# Side-chain changes in a minibinder against a DUF3301 domain protein

Target, a DUF3301 domain-containing protein from unclassified Gammaproteobacteria: MSGYELALLGGLALLVWYVWDGMRAKERARTAGRRACERADVQFLDDSVVRDKLRLRRASSGRVELCRNFAFEFTSDGERRYRGHVTLCGGQITDLYMEPYRVSSVESPWAGGG

Starting binder, 66 residues: HPYFLVEAIKEGAKATVEIAKNNPKLAPLAILHLLVSIYILEDMGEEEAAEEVREELEDLIREIYQ

Predicted starting complex, target first:
Amino acid sequence: MSGYELALLGGLALLVWYVWDGMRAKERARTAGRRACERADVQFLDDSVVRDKLRLRRASSGRVELCRNFAFEFTSDGERRYRGHVTLCGGQITDLYMEPYRVSSVESPWAGGG
Amino acid sequence: HPYFLVEAIKEGAKATVEIAKNNPKLAPLAILHLLVSIYILEDMGEEEAAEEVREELEDLIREIYQ
């Protein structure tokens, strides 16, 4: 009797933890991507954040931790969308990448418009 | 997604249904377990697996609450 109840509670707890951990990781990835775009003076495409892949890796302490990779998109000039990604392992951002992008020519006013 | 995780969730759902059928007082807990399982499968993009679990949930509800 108690064995079955413990099994259901344990299974539910693991599922709920997976859901909450994933939701928190996605929000952290969105925030990190948005802030990286702010620092680079490019436009973050808020609805573009998706979870790309899951990995397990061995931490330096010997524990296995879950890594989540999130892809996002941004634009530097409003015409081309560029890709970036944020990787979280064990609740920490371990990688943040933005593909090389074309910057506008605003720093060269004589070139842009005379 | 790891194939192993999808299969584990599906097997856990089957076990949950079996437990609920044999212990009807656990039906609310089992239903919640199945609903969360469906959500996870849909989030993973495994719509076929999610539908399998949804059908098992409907069968369980029908059997218990007829």

The site centred on a largely hydrophobic helical stretch of the target (Y4, E5, L8, L9, G11, L12, L15, Y18 and V19), together with strand residues R51, L54, R55, L56 and L66. The starting binder engaged it mostly through helix 2, supported by T16 and I19 of its helix 1. All structures, and all gains, losses and neutral effects, were computed rather than measured. Each mutant was compared with the current lead, initially the starting design.

## The two binder helices

L5M, in helix 1, was neutral by the score. The binder's leucine had no persistent target contact to lose, and the mutant could not be placed reliably enough to assign any to methionine.

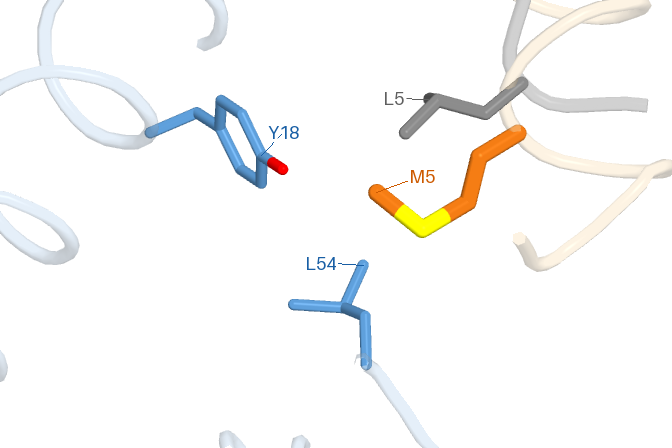
L5M near target Y18 and L54, with the old side chain gray, the new one orange and target residues blue. These views use one predicted model apiece and draw its polar contacts as dashes; some don't hold up in repeat predictions, and the text doesn't count them.

Y39R, in helix 2, was expected to give a weaker binder. Tyrosine had rested against target V19. The mutant's binding mode was uncertain, but a flexible, charged arginine would plausibly cover that nonpolar side chain less well than an aromatic ring.

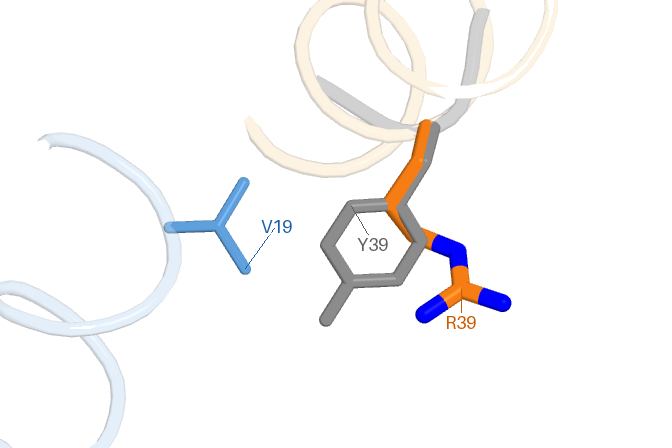
Y39R beside target V19, with the mutant overlaid on the earlier design's pose.

V36I made no appreciable predicted difference. Valine, in the middle of helix 2, had touched target L12 and L15, whereas isoleucine touched only L15. A slightly larger branched hydrophobe was apparently tolerated without adding anything.

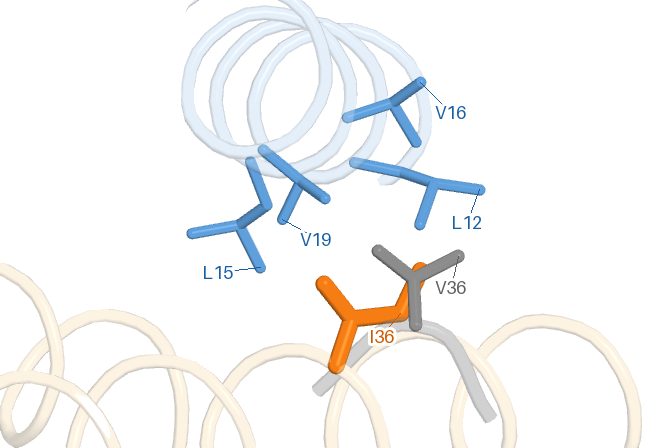
V36I among target L12, L15, V16 and V19.

D43L produced a predicted loss. The aspartate, near the end of helix 2, had formed a salt bridge with target R51. No dependable pose emerged, but leucine cannot pair with a positive charge, which probably accounted for the result.

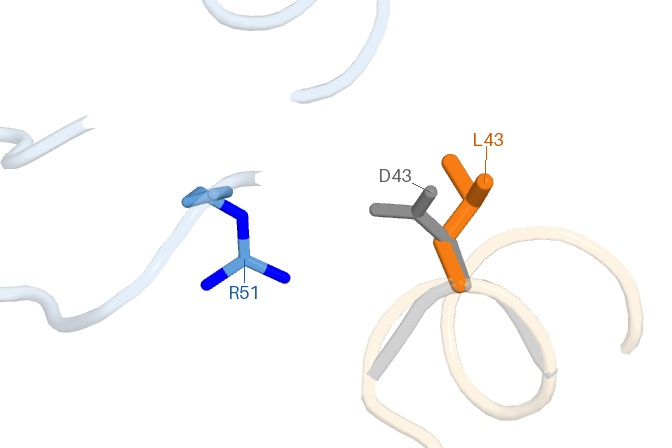
D43L beside target R51, with the mutant superposed on the earlier design's pose.

L29Y scored about level with the current lead. This helix 2 leucine had packed against target L8 and L9. Tyrosine's ring might have offered comparable nonpolar surface, although the model was too uncertain to show it.

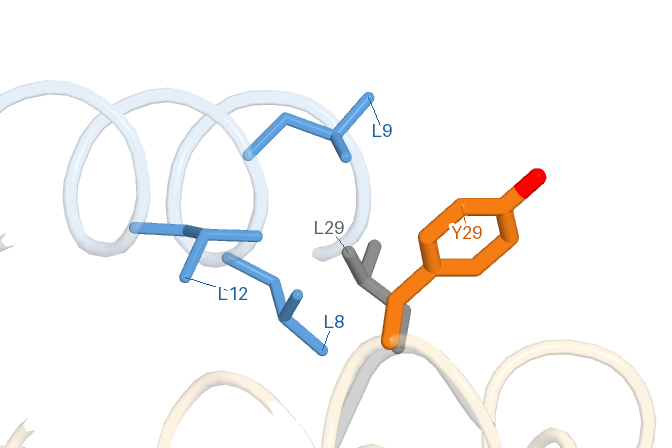
L29Y with target L8, L9 and L12.

I19V likewise left the prediction essentially unchanged. The helix 1 isoleucine had lain against target Y4 and L8. Valine's contacts were unresolved, but it kept the branched, nonpolar character with one carbon fewer.

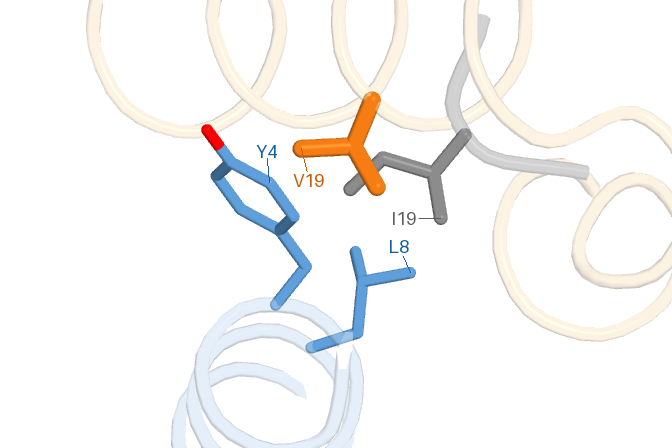
I19V next to target Y4 and L8.

## Helix 2 along the target helix

The double mutant L26F/D43N was inferior by the score, and its position on the target was uncertain. Binder L26 had contacted target E5 and L8, where phenylalanine would need more room. Asparagine removed the charge that had paired with target R51. That fitted the D43L result, although the two changes could not be separated here.

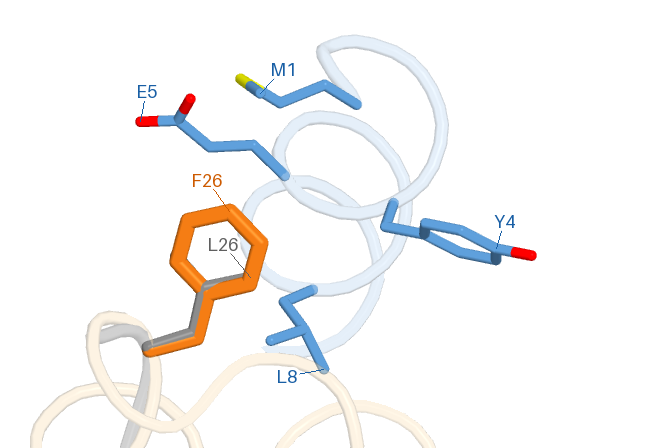
L26F with target M1, Y4, E5 and L8, the mutant laid over the earlier design's pose.

V36P was expected to bind more weakly. Valine had sat against target L12 and L15, and no reliable placement was found with proline. Because proline lacks a backbone amide hydrogen, it probably disturbed helix 2 in a way isoleucine had not.

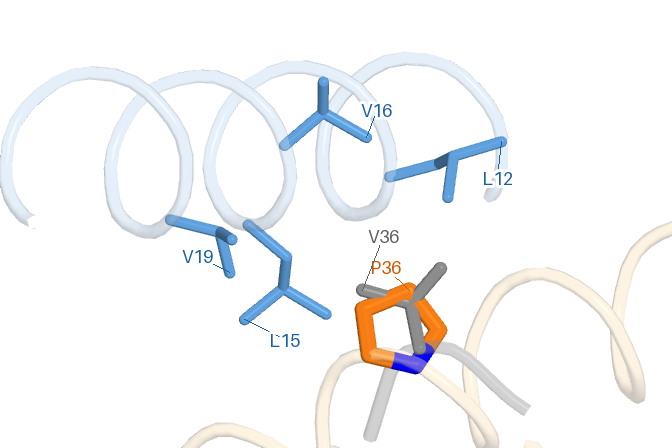
V36P facing target L12, L15, V16 and V19.

K25I and L32K together gave a predicted loss, with the binding mode unresolved. Binder K25 had made no lasting target contact, while L32 had packed against target L12. Placing a charge against that leucine was the likelier cause, but neither change was tested alone.

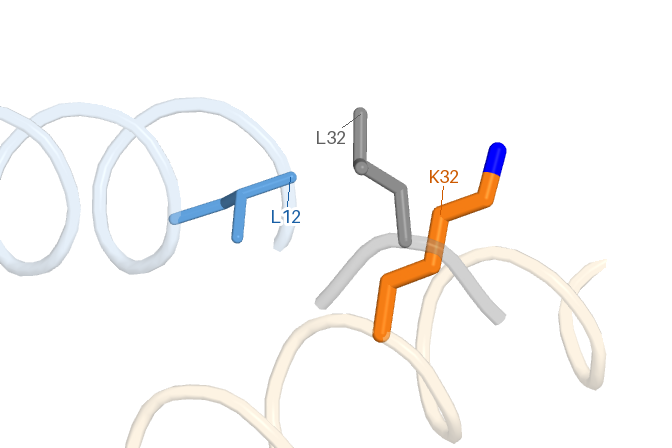
L32K beside target L12.

I40V gave a predicted gain and became the current lead. Isoleucine had contacted target L15, Y18 and V19, and valine kept L15 and Y18. Binder H33 lost its contact with target L15 but reached L8 and hydrogen-bonded to the L12 backbone, while binder M44 gained packing against target Y18. The smaller side chain may have let helix 2 settle more favorably.

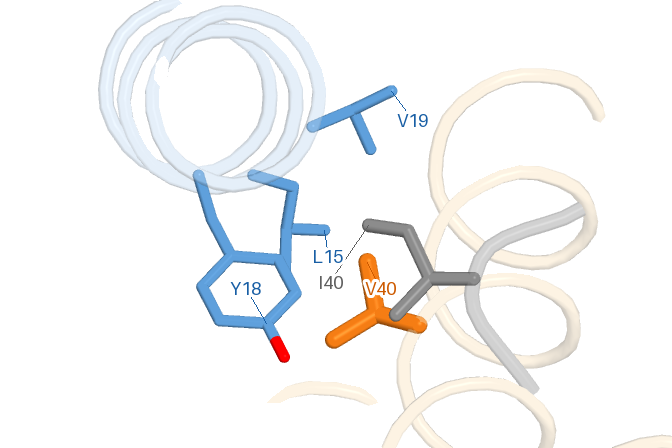
I40V against target L15, Y18 and V19.

Made on this lead, L26F/L32A caused a large predicted loss. Binder L26 had packed against target Y4, E5 and L8, and binder L32 against target L12. The mutant had no trustworthy pose. Added bulk at 26, lost nonpolar surface at 32, or both could have been responsible.

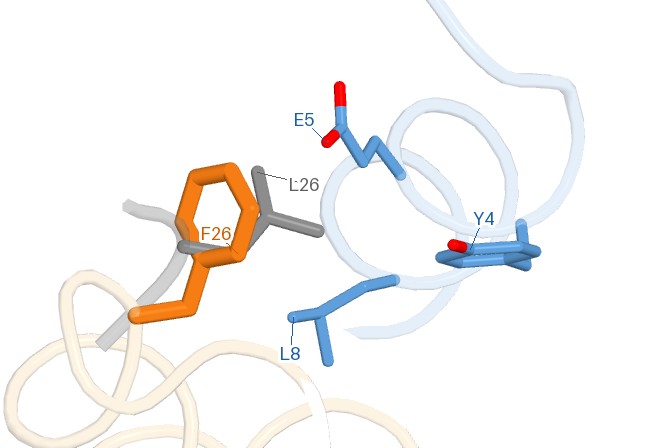
L26F with target Y4, E5 and L8.

## Helix 1, the loops and the adjoining helix 2 face

I9V/N23H was superior by the score, and both changes were carried forward. In helix 1, valine preserved isoleucine's contact with target L15. In the loop, asparagine had only grazed target Y4, whereas histidine packed against it, and binder H33 also regained target L15. A ring against the tyrosine was a plausible benefit, but the credit could not be divided between the changes.

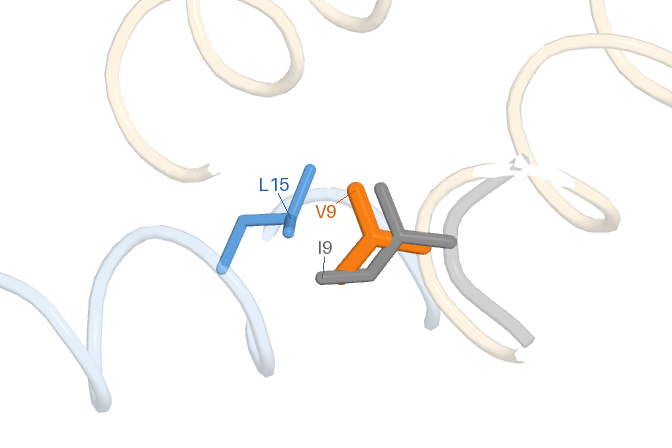
I9V beside target L15.

L5M, repeated on the new lead, was expected to be a weaker binder. Binder L5 by now packed against target L56 in the strand region. Methionine contacted target Y18 instead, and binder H33 lost target L15. This suggested why the earlier neutral result did not carry over: leucine had since acquired a contact worth keeping.

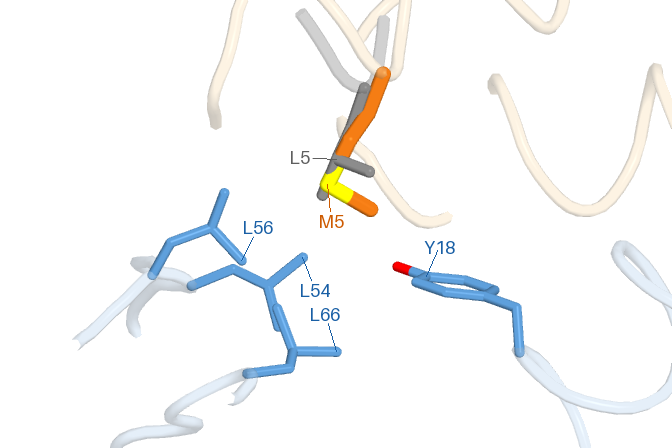
L5M among target Y18, L54, L56 and L66.

P2L was inferior by the score. Proline, at the start of helix 1, had touched target L54 and L56, while leucine reached only L54. The compact ring apparently fitted this strand surface better, and at a helix start it would not break backbone hydrogen bonds.

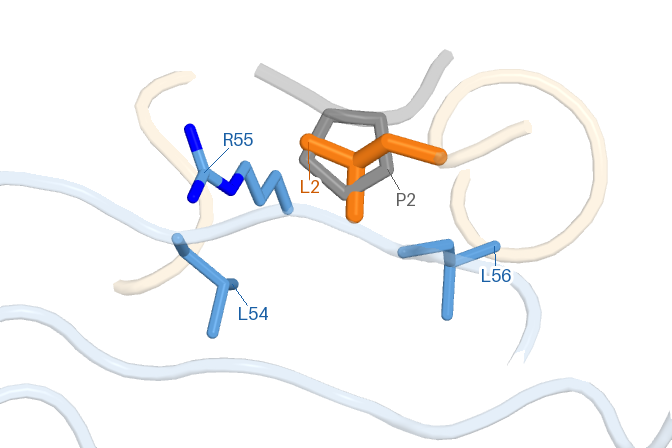
P2L with target L54, R55 and L56.

V36M was predicted to be neutral and was not retained. Methionine kept valine's contacts with target L12 and L15. Together with V36I, this suggested that the position accepted several helix-compatible hydrophobes, with no reward for extra size.

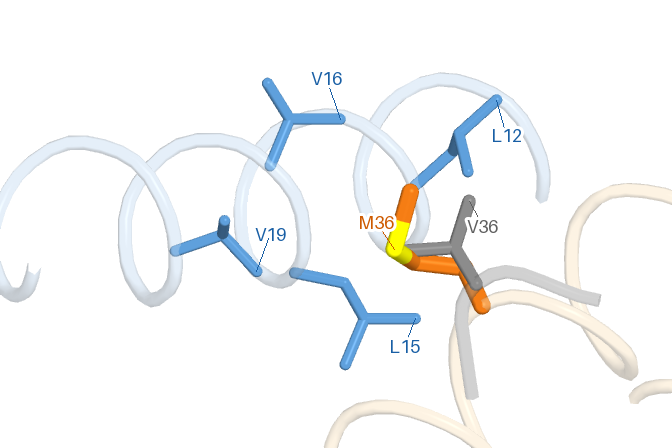
V36M near target L12, L15, V16 and V19.

E46D yielded a predicted gain and joined the current lead. Neither acidic side chain made sustained contact with the target from this loop position, although binder L5 gained packing against target L54. The contacts did not explain how the shorter side chain helped, so any effect was presumably indirect.

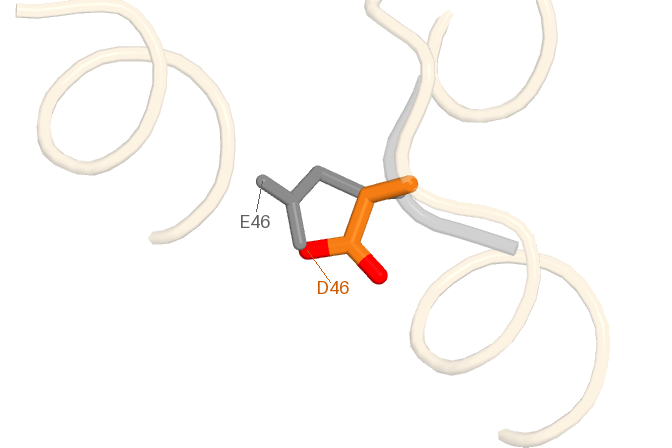
E46D, with no target residue close enough to be drawn.

H23K/V40P was expected to be a much weaker binder. Lysine maintained histidine's contact with target Y4. Proline kept target Y18 but lost L15, which binder S37 now touched. Distortion of helix 2, as inferred for V36P, was a likely cause, though the lysine may have contributed.

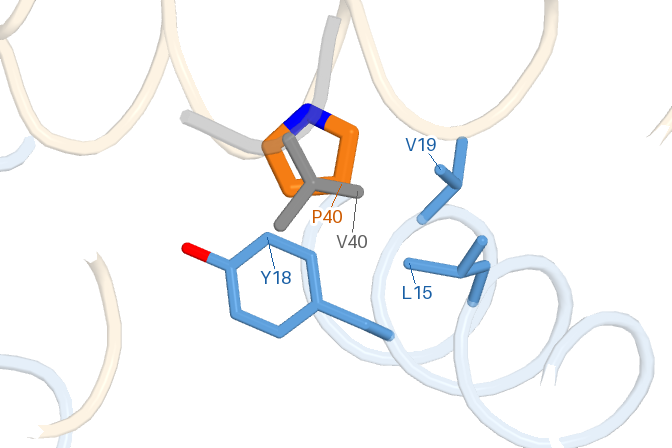
V40P against target L15, Y18 and V19.

## The whole interface

The best design carried I9V, N23H, I40V and E46D. It was far superior to the starting binder by the score, and its interface was predicted with confidence.

Final sequence: HPYFLVEAVKEGAKATVEIAKNHPKLAPLAILHLLVSIYVLEDMGDEEAAEEVREELEDLIREIYQ

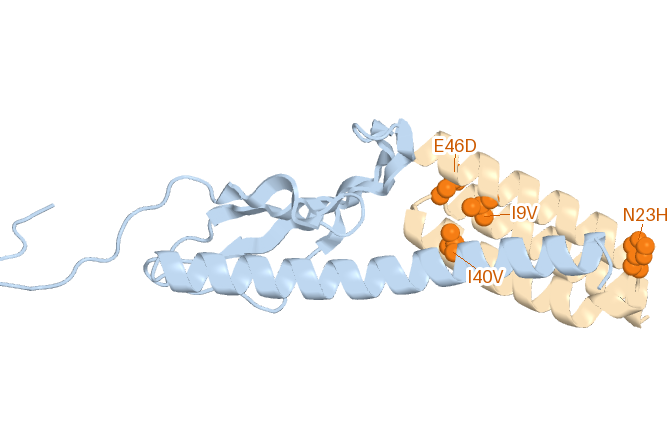
The final complex, with the target pale blue, the binder pale orange and the side chains that differ from the start as orange spheres.

The predictions favored an intact helix 2 laying a nonpolar face along the target helix. Binder L26 and L29 covered the end around target L8, L32 and V36 lay against L12, and Y39, V40 and M44 covered the end around Y18 and V19. Position 40 preferred valine to isoleucine, while 36 tolerated isoleucine or methionine and 29 tolerated tyrosine. Polar residues on this face had specific partners. Binder H33 packed along the target helix and hydrogen-bonded to its L12 backbone, and binder D43 paired with target R51 and hydrogen-bonded to Y18.

On the flanks, binder T16, I19 and H23 met the target's Y4 and L8 patch, binder V9 met target L15, and binder F4 and L5 rested on the strand leucines. The predictions also preferred proline to leucine at binder position 2, leucine to methionine at 5 once it touched the strand, and aspartate to glutamate at 46.

They argued against proline in the middle of helix 2, removing the negative charge at 43 and putting arginine at 39. Phenylalanine at 26 and lysine or alanine at 32 were also disfavored, less certainly, because each appeared only alongside another change.